# Fitting a helical minibinder to a DUF4180 protein

The site on this DUF4180 domain-containing protein from Bacteroidota poses a mixed chemical problem. Aromatic and aliphatic side chains lie beside charged residues and accessible backbone groups, so a binder has to cover nonpolar surface while leaving polar atoms with a partner or with water. The starting design is an 83-residue minibinder with three helices.

Target sequence: MEFIEHKTKNGLVVEVKTDLVLKELQDFIDILGNAYYLGANGIVVQSQDLHNDFFELKTKLAGEILQKFSNYRQKLAIIGNYDNIESKSLNDFIRESNKFGNILFVSCLEDAFVSLQ

Starting binder sequence: SYYGAEPGELGPEERVIFMIPAGVLQQRIMQVYEAALREGLSEEEINRRVAELREYFSRYLSEEVLDEIFEIMREDYEEELAQ

In silico complex, binder last:
Amino acid sequence: MEFIEHKTKNGLVVEVKTDLVLKELQDFIDILGNAYYLGANGIVVQSQDLHNDFFELKTKLAGEILQKFSNYRQKLAIIGNYDNIESKSLNDFIRESNKFGNILFVSCLEDAFVSLQ
Amino acid sequence: SYYGAEPGELGPEERVIFMIPAGVLQQRIMQVYEAALREGLSEEEINRRVAELREYFSRYLSEEVLDEIFEIMREDYEEELAQ
């Protein structure tokens, strides 16, 4: 797992590069710890690096990870292609999350630099 | 089940999109129960806060998914109380 530092107008953004999927809470605790050490104002991951267990409700993994980011007062941007979402409610949720939330859905790294504050 | 889709049929972006409303709800329920343990919230106040979350997230999640999430989270809380 590699942490790439990007100096931006809004502070340091840490990009996570990994050949392995992020599959358990400890992976994100490690990311948060490294970002804290580096003085990051935001963390960026690729959507394809997230394991399927995030989507299994019984694991509670998604909720626990989001709570850890909240506790660290750290933002997470997830790079992906969100252009073809047809659900109005999901599009509304994405827009609100990008505006007011700690989790952002962006299409590229440069958009993360603008949105992470 | 994965938010109404078969496991392994979702691409990365679809998985993220379906995960986040459910994950945020899980986080918010955790915060209610943590406050209940820390501050000694009455069962009535817990139920009121849980009902508010359910009402808000019914815009984004089906009743089946809501039922599953609240059941999982309540079982966790009840286990914590038994300790």

Every structure and every effect on binding described here comes from computation rather than measurement. Substitutions are always in the binder, and each trial is compared with the current lead, the best design up to that point.

## Helix 1 and its flanking contacts

Trial 1, S1->T + M19->L, leaves predicted affinity about the same. Binder position 1 has no stable target contact with either side chain. On helix 1, leucine meets target F54, F55 and A62 just as methionine does, suggesting that either nonpolar side chain suits this patch. The starting design remains the current lead.

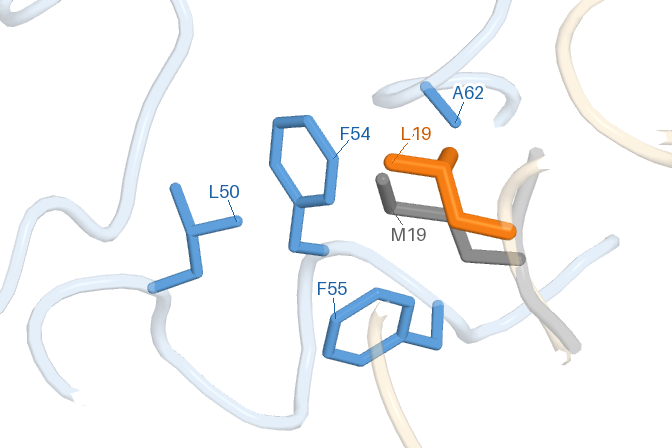
M19->L beside target L50, F54, F55 and A62, with the old side chain gray, the new one orange and target residues blue. Dashes in these pictures mark polar contacts in a single prediction; the text follows the consensus of the predictions, so the two can differ.

In trial 2, Y56->H + R59->T on helix 2, the modelled interaction holds steady, and neither substitution is kept. Histidine gives up the tyrosine's hydrogen bond to target E96, while position 59 only grazes target S89 before and after. That hydrogen bond appears to contribute little.

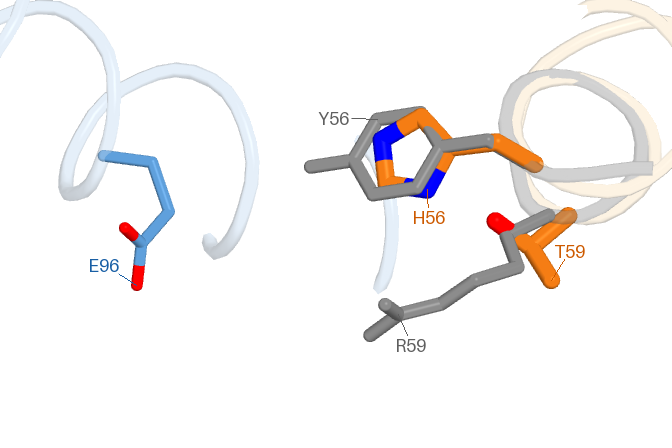
Y56->H + R59->T, shown with target E96.

With I17->V + Y60->F in trial 3, predicted affinity rises, and this variant becomes the current lead. On helix 1, valine retains target Y82, I85, L90 and I94 and adds F105. On helix 2, position 60 sheds its hydroxyl, stays against target F93 and trades target S89 for D92. Binder R59 also gains a salt bridge to target E96. The helices may settle more snugly, but neither substitution can be credited alone.

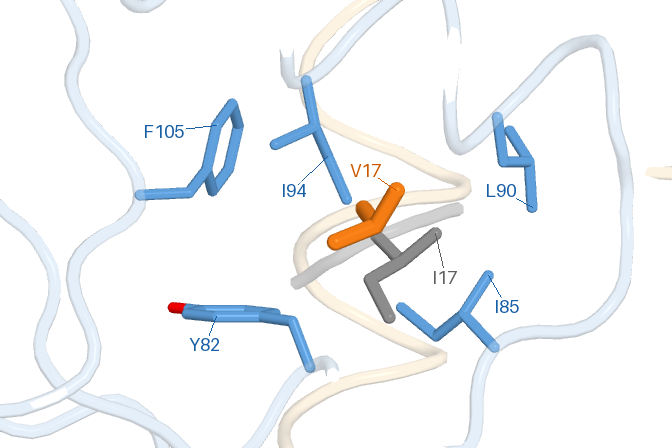
I17->V among target Y82, I85, L90, I94 and F105.

Trial 4 makes Y2->I in the N-terminal loop, with no appreciable change in predicted affinity. Tyrosine lies against target F55 and E56, whereas isoleucine meets target L57. One peripheral contact seems to replace another, and tyrosine stays.

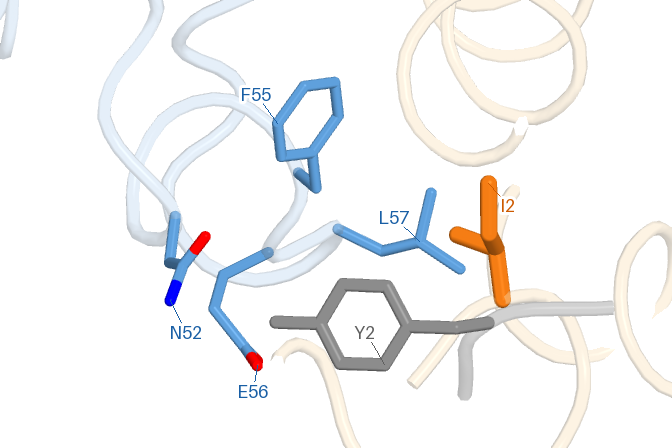
Y2->I near target N52, F55, E56 and L57.

## The nonpolar patch around target I78 and F105

After I20->F in trial 5, the modelled interaction is about as strong as before. The ring on helix 1 keeps target F93, I103 and F105 and exchanges F54 for L66 and I78. Elsewhere, binder Y3 and E14 gain contacts, but binder P12 loses target Q48 and binder V16 loses target F105. The added bulk seems to redistribute packing without improving it, and isoleucine is retained.

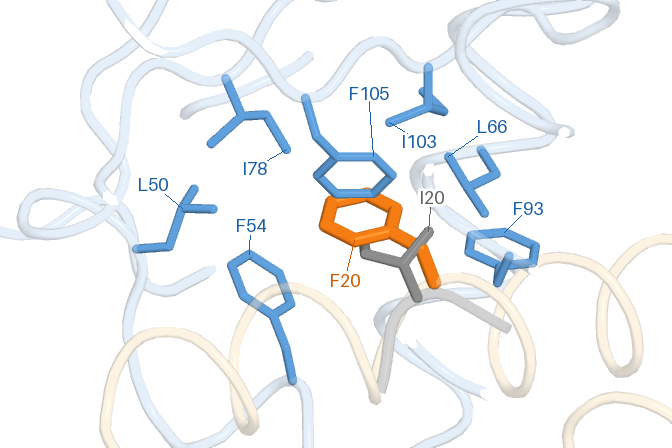
I20->F with target F54, L66, I78, F93, I103 and F105.

Trial 6, V16->I + Y56->R, is likewise neutral for predicted affinity and is not carried forward. Isoleucine adds target L50 to the valine's contacts with target S47, F55, I78 and F105, while arginine forfeits the hydrogen bond to target E96. Despite their opposite charges, the arginine forms no lasting pair with that glutamate. The effects may both be small, or they may cancel.

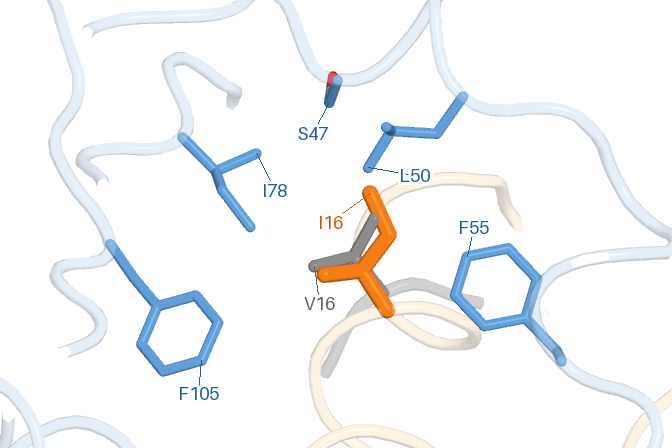
V16->I against target S47, L50, F55, I78 and F105.

## Around target G63 and across to E96

Predicted affinity stays level for Q27->N + D76->N in trial 7, so the current lead stands. The shorter amide on helix 1 leaves target L66 and Q67 and hydrogen-bonds to the backbone of target G63, as binder Q26 loses its own bond there. On helix 3, neutral asparagine gives up the salt bridge to target K60. That charge pair seems dispensable here, perhaps because water competes for it.

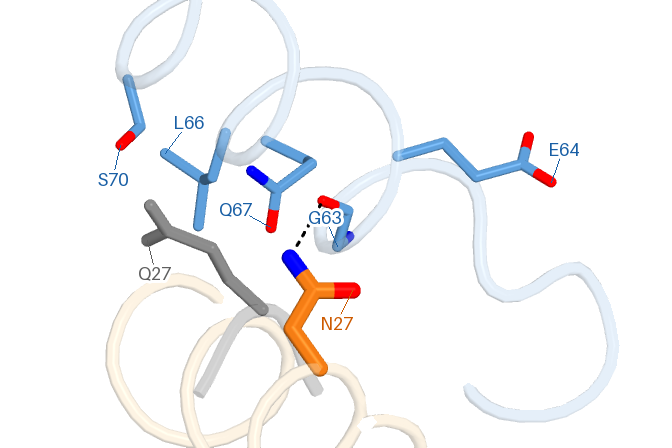
Q27->N beside target G63, E64, L66, Q67 and S70.

Trial 8, G23->S + Q26->R, is far less likely to bind, by the model, and is dropped. In the current lead, G23 on helix 1 lightly brushes target A62, G63 and L66, and binder Q26 hydrogen-bonds to the backbone of target L57 and G63. The variant cannot be placed reliably, so its contacts are unknown. Serine may crowd a close approach, or arginine may fit poorly beside the positive target K60.

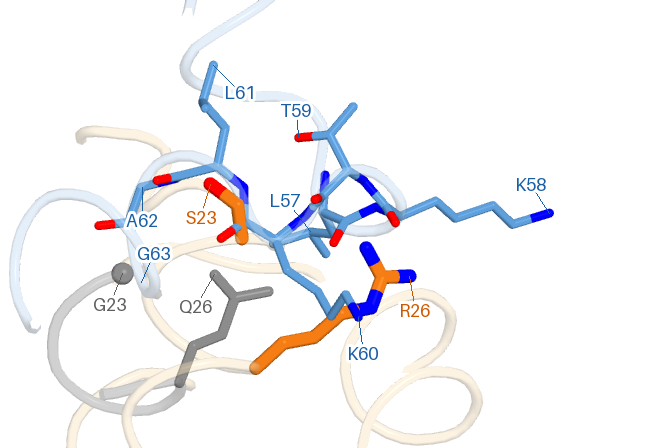
G23->S + Q26->R laid onto the earlier design's pose, with target L57 through G63.

Trial 9 takes Y56->H alone, and the modelled interaction is essentially unchanged. The hydrogen bond to target E96 disappears with nothing in its place, which is more direct evidence that it matters little. Tyrosine remains.

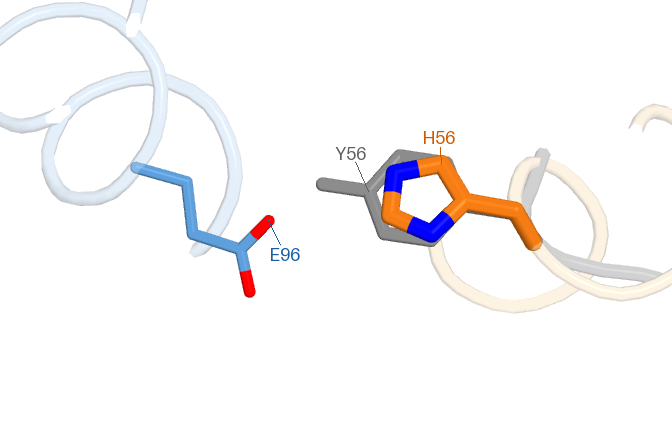
Y56->H near target E96.

In trial 10, I20->F + R49->A, predicted affinity neither rises nor falls appreciably. Phenylalanine again swaps target F54 for L66 and I78, and position 49 on helix 2 has no persistent target contact in either form. The patch appears to accept a ring without rewarding it, and neither substitution is kept.

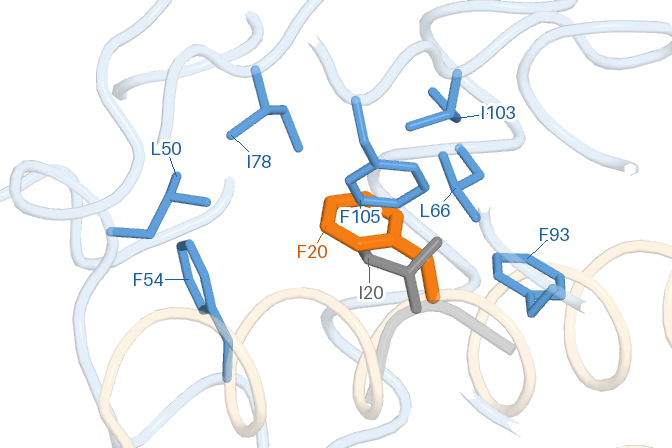
I20->F among target L50, F54, L66, I78, F93, I103 and F105.

With G23->T alone in trial 11, the modelled interaction gets weaker, so glycine stays. Threonine presses against target F55 and A62, and several nearby binder residues gain contacts. Toward the start of helix 1, however, binder P12 loses target Q48, and binder E13 loses target G80 and its hydrogen bond to the backbone of target N81. A plausible reading is that the branched side chain acts as a wedge and shifts the helix.

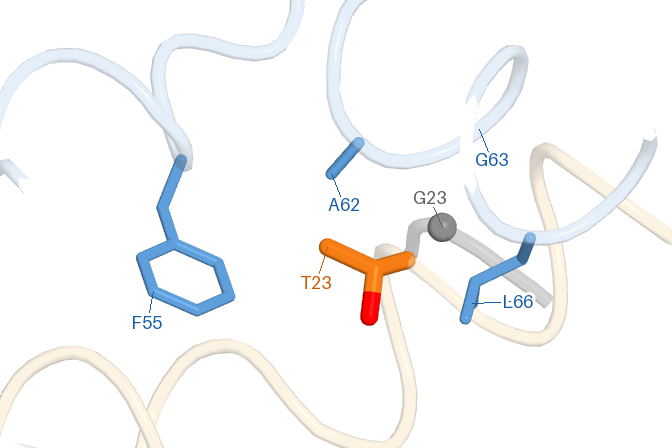
G23->T facing target F55, A62, G63 and L66.

## Along helix 1 and its neighbours

Predicted affinity increases with A5->P + E13->M in trial 12, and both pass into the current lead. Loop position 5 makes no stable target contact either way. Methionine loses the glutamate's hydrogen bond to the target N81 backbone but keeps contact with target G80, N81 and Y82 and adds S47. Binder E14 now reaches target I85 and L90. An uncharged side chain may be cheaper to bury here, and proline may stiffen the loop, but their contributions are not separated.

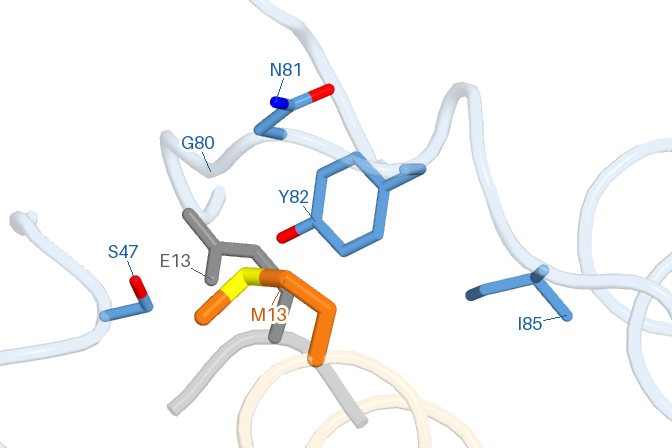
E13->M beside target S47, G80, N81, Y82 and I85.

Trial 13 introduces R15->K + Q26->K, and predicted affinity falls sharply. Position 15 loses its contact with target F55. Binder K26 hydrogen-bonds to the backbone of target E56, L57 and T59 but no longer to G63, and binder I72 parts from target L57 and K60. The cost could lie in losing arginine's flat group against an aromatic ring, or in bringing positive charge near target K60. Both substitutions are discarded.

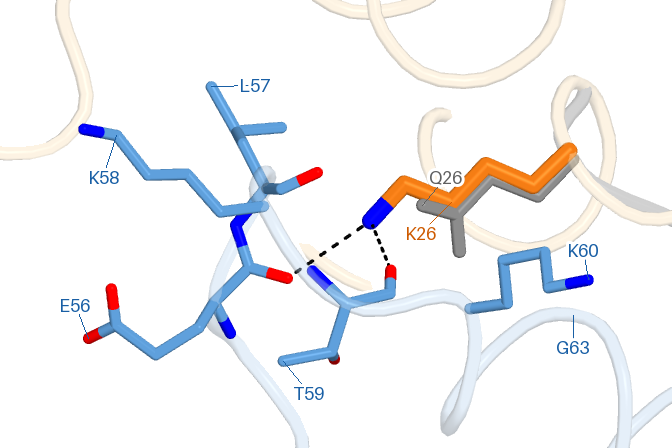
Q26->K with target E56, L57, K58, T59, K60 and G63.

For V16->T + I72->F in trial 14, the modelled interaction gets much weaker, and the current lead stands. Threonine keeps target I78 but loses F55, while phenylalanine on helix 3 keeps target K58 and K60 but loses L57, as does binder E68. A hydroxyl in nonpolar surroundings is a likely penalty, although a poorly fitting ring could also be responsible.

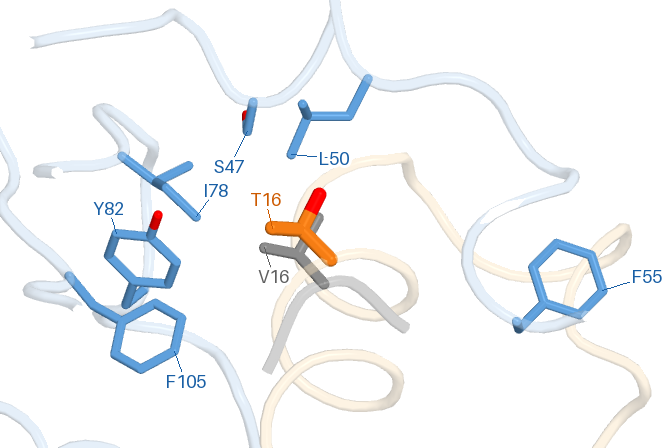
V16->T among target S47, L50, F55, I78, Y82 and F105.

Trial 15, V24->A, is more likely to bind, by the model, and becomes the current lead. Both side chains only skim target L66. Binder F18 gains target L57, and binder Y56 loses its hydrogen bond to target E96. These contacts do not clearly explain the gain, which may reflect alanine's greater preference for a helix.

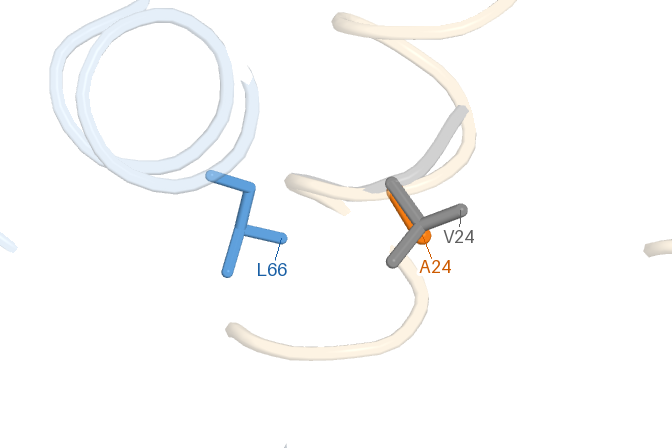
V24->A next to target L66.

With P21->A in trial 16, the modelled interaction gets stronger, and the substitution is kept. Both residues rest on target F93. Binder M13 gains target I85, binder I20 gains target I78 and binder Y56 regains its hydrogen bond, while some contacts with target F55 and L57 lapse. Proline lacks the backbone NH used in helical hydrogen bonding, so alanine probably allows a more regular helix 1.

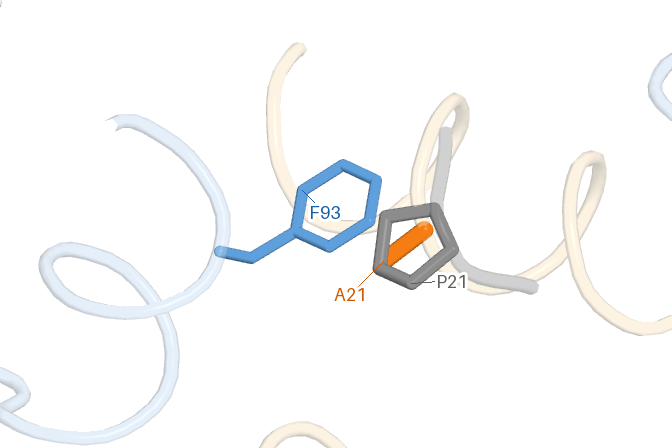
P21->A against target F93.

In trial 17, Q26->M + F60->S, predicted affinity decreases, and neither is retained. Methionine touches target L57, K60 and G63 but cannot reproduce glutamine's hydrogen bonds to the backbone. Serine only brushes target S89 and F93, where the ring covers target D92, F93 and E96. Either loss could account for the result.

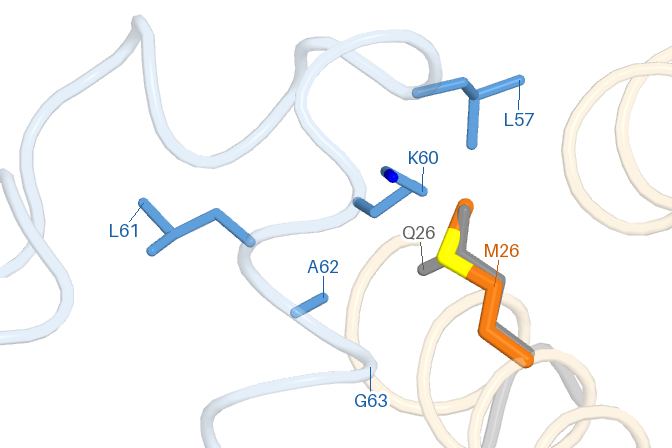
Q26->M beside target L57, K60, L61, A62 and G63.

## The whole interface

The best design comes from trial 16 and carries A5->P + E13->M + I17->V + P21->A + V24->A + Y60->F. Its predicted affinity is far higher than that of the starting design, and its interface is modelled with confidence.

Final binder sequence: SYYGPEPGELGPMERVVFMIAAGALQQRIMQVYEAALREGLSEEEINRRVAELREYFSRFLSEEVLDEIFEIMREDYEEELAQ

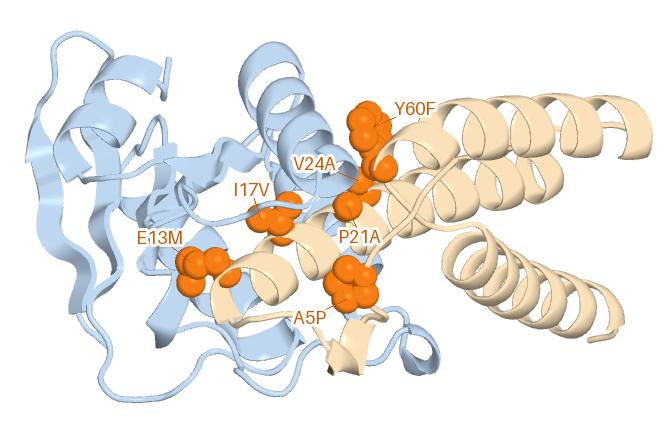
The final complex, with the target pale blue, the binder pale orange and side chains that differ from the start as orange spheres.

The predictions favor a nonpolar face on helix 1, with binder M13, V16, V17, M19 and I20 covering the target surface around F54, F55, I78, Y82, L90, F93 and F105. Extra bulk at binder positions 16 and 20 brings no evident gain. Small residues suit the middle of this helix: alanine at 21 and 24 and glycine at 23, each supported by a single substitution.

Around that face, the favored design has binder Q26 hydrogen-bonding to the backbone of target L57 and G63, binder F60 against target F93, and binder I72 against target L57. The hydrogen bond from binder Y56 and the salt bridge from binder D76 appear less important.

The predictions argue against proline at binder position 21 and branched side chains at 23 or 24. Less certainly, because these changes come only in pairs, they also disfavor replacing binder Q26 or placing lysine at 15, threonine at 16, serine at 23 or 60, or phenylalanine at 72.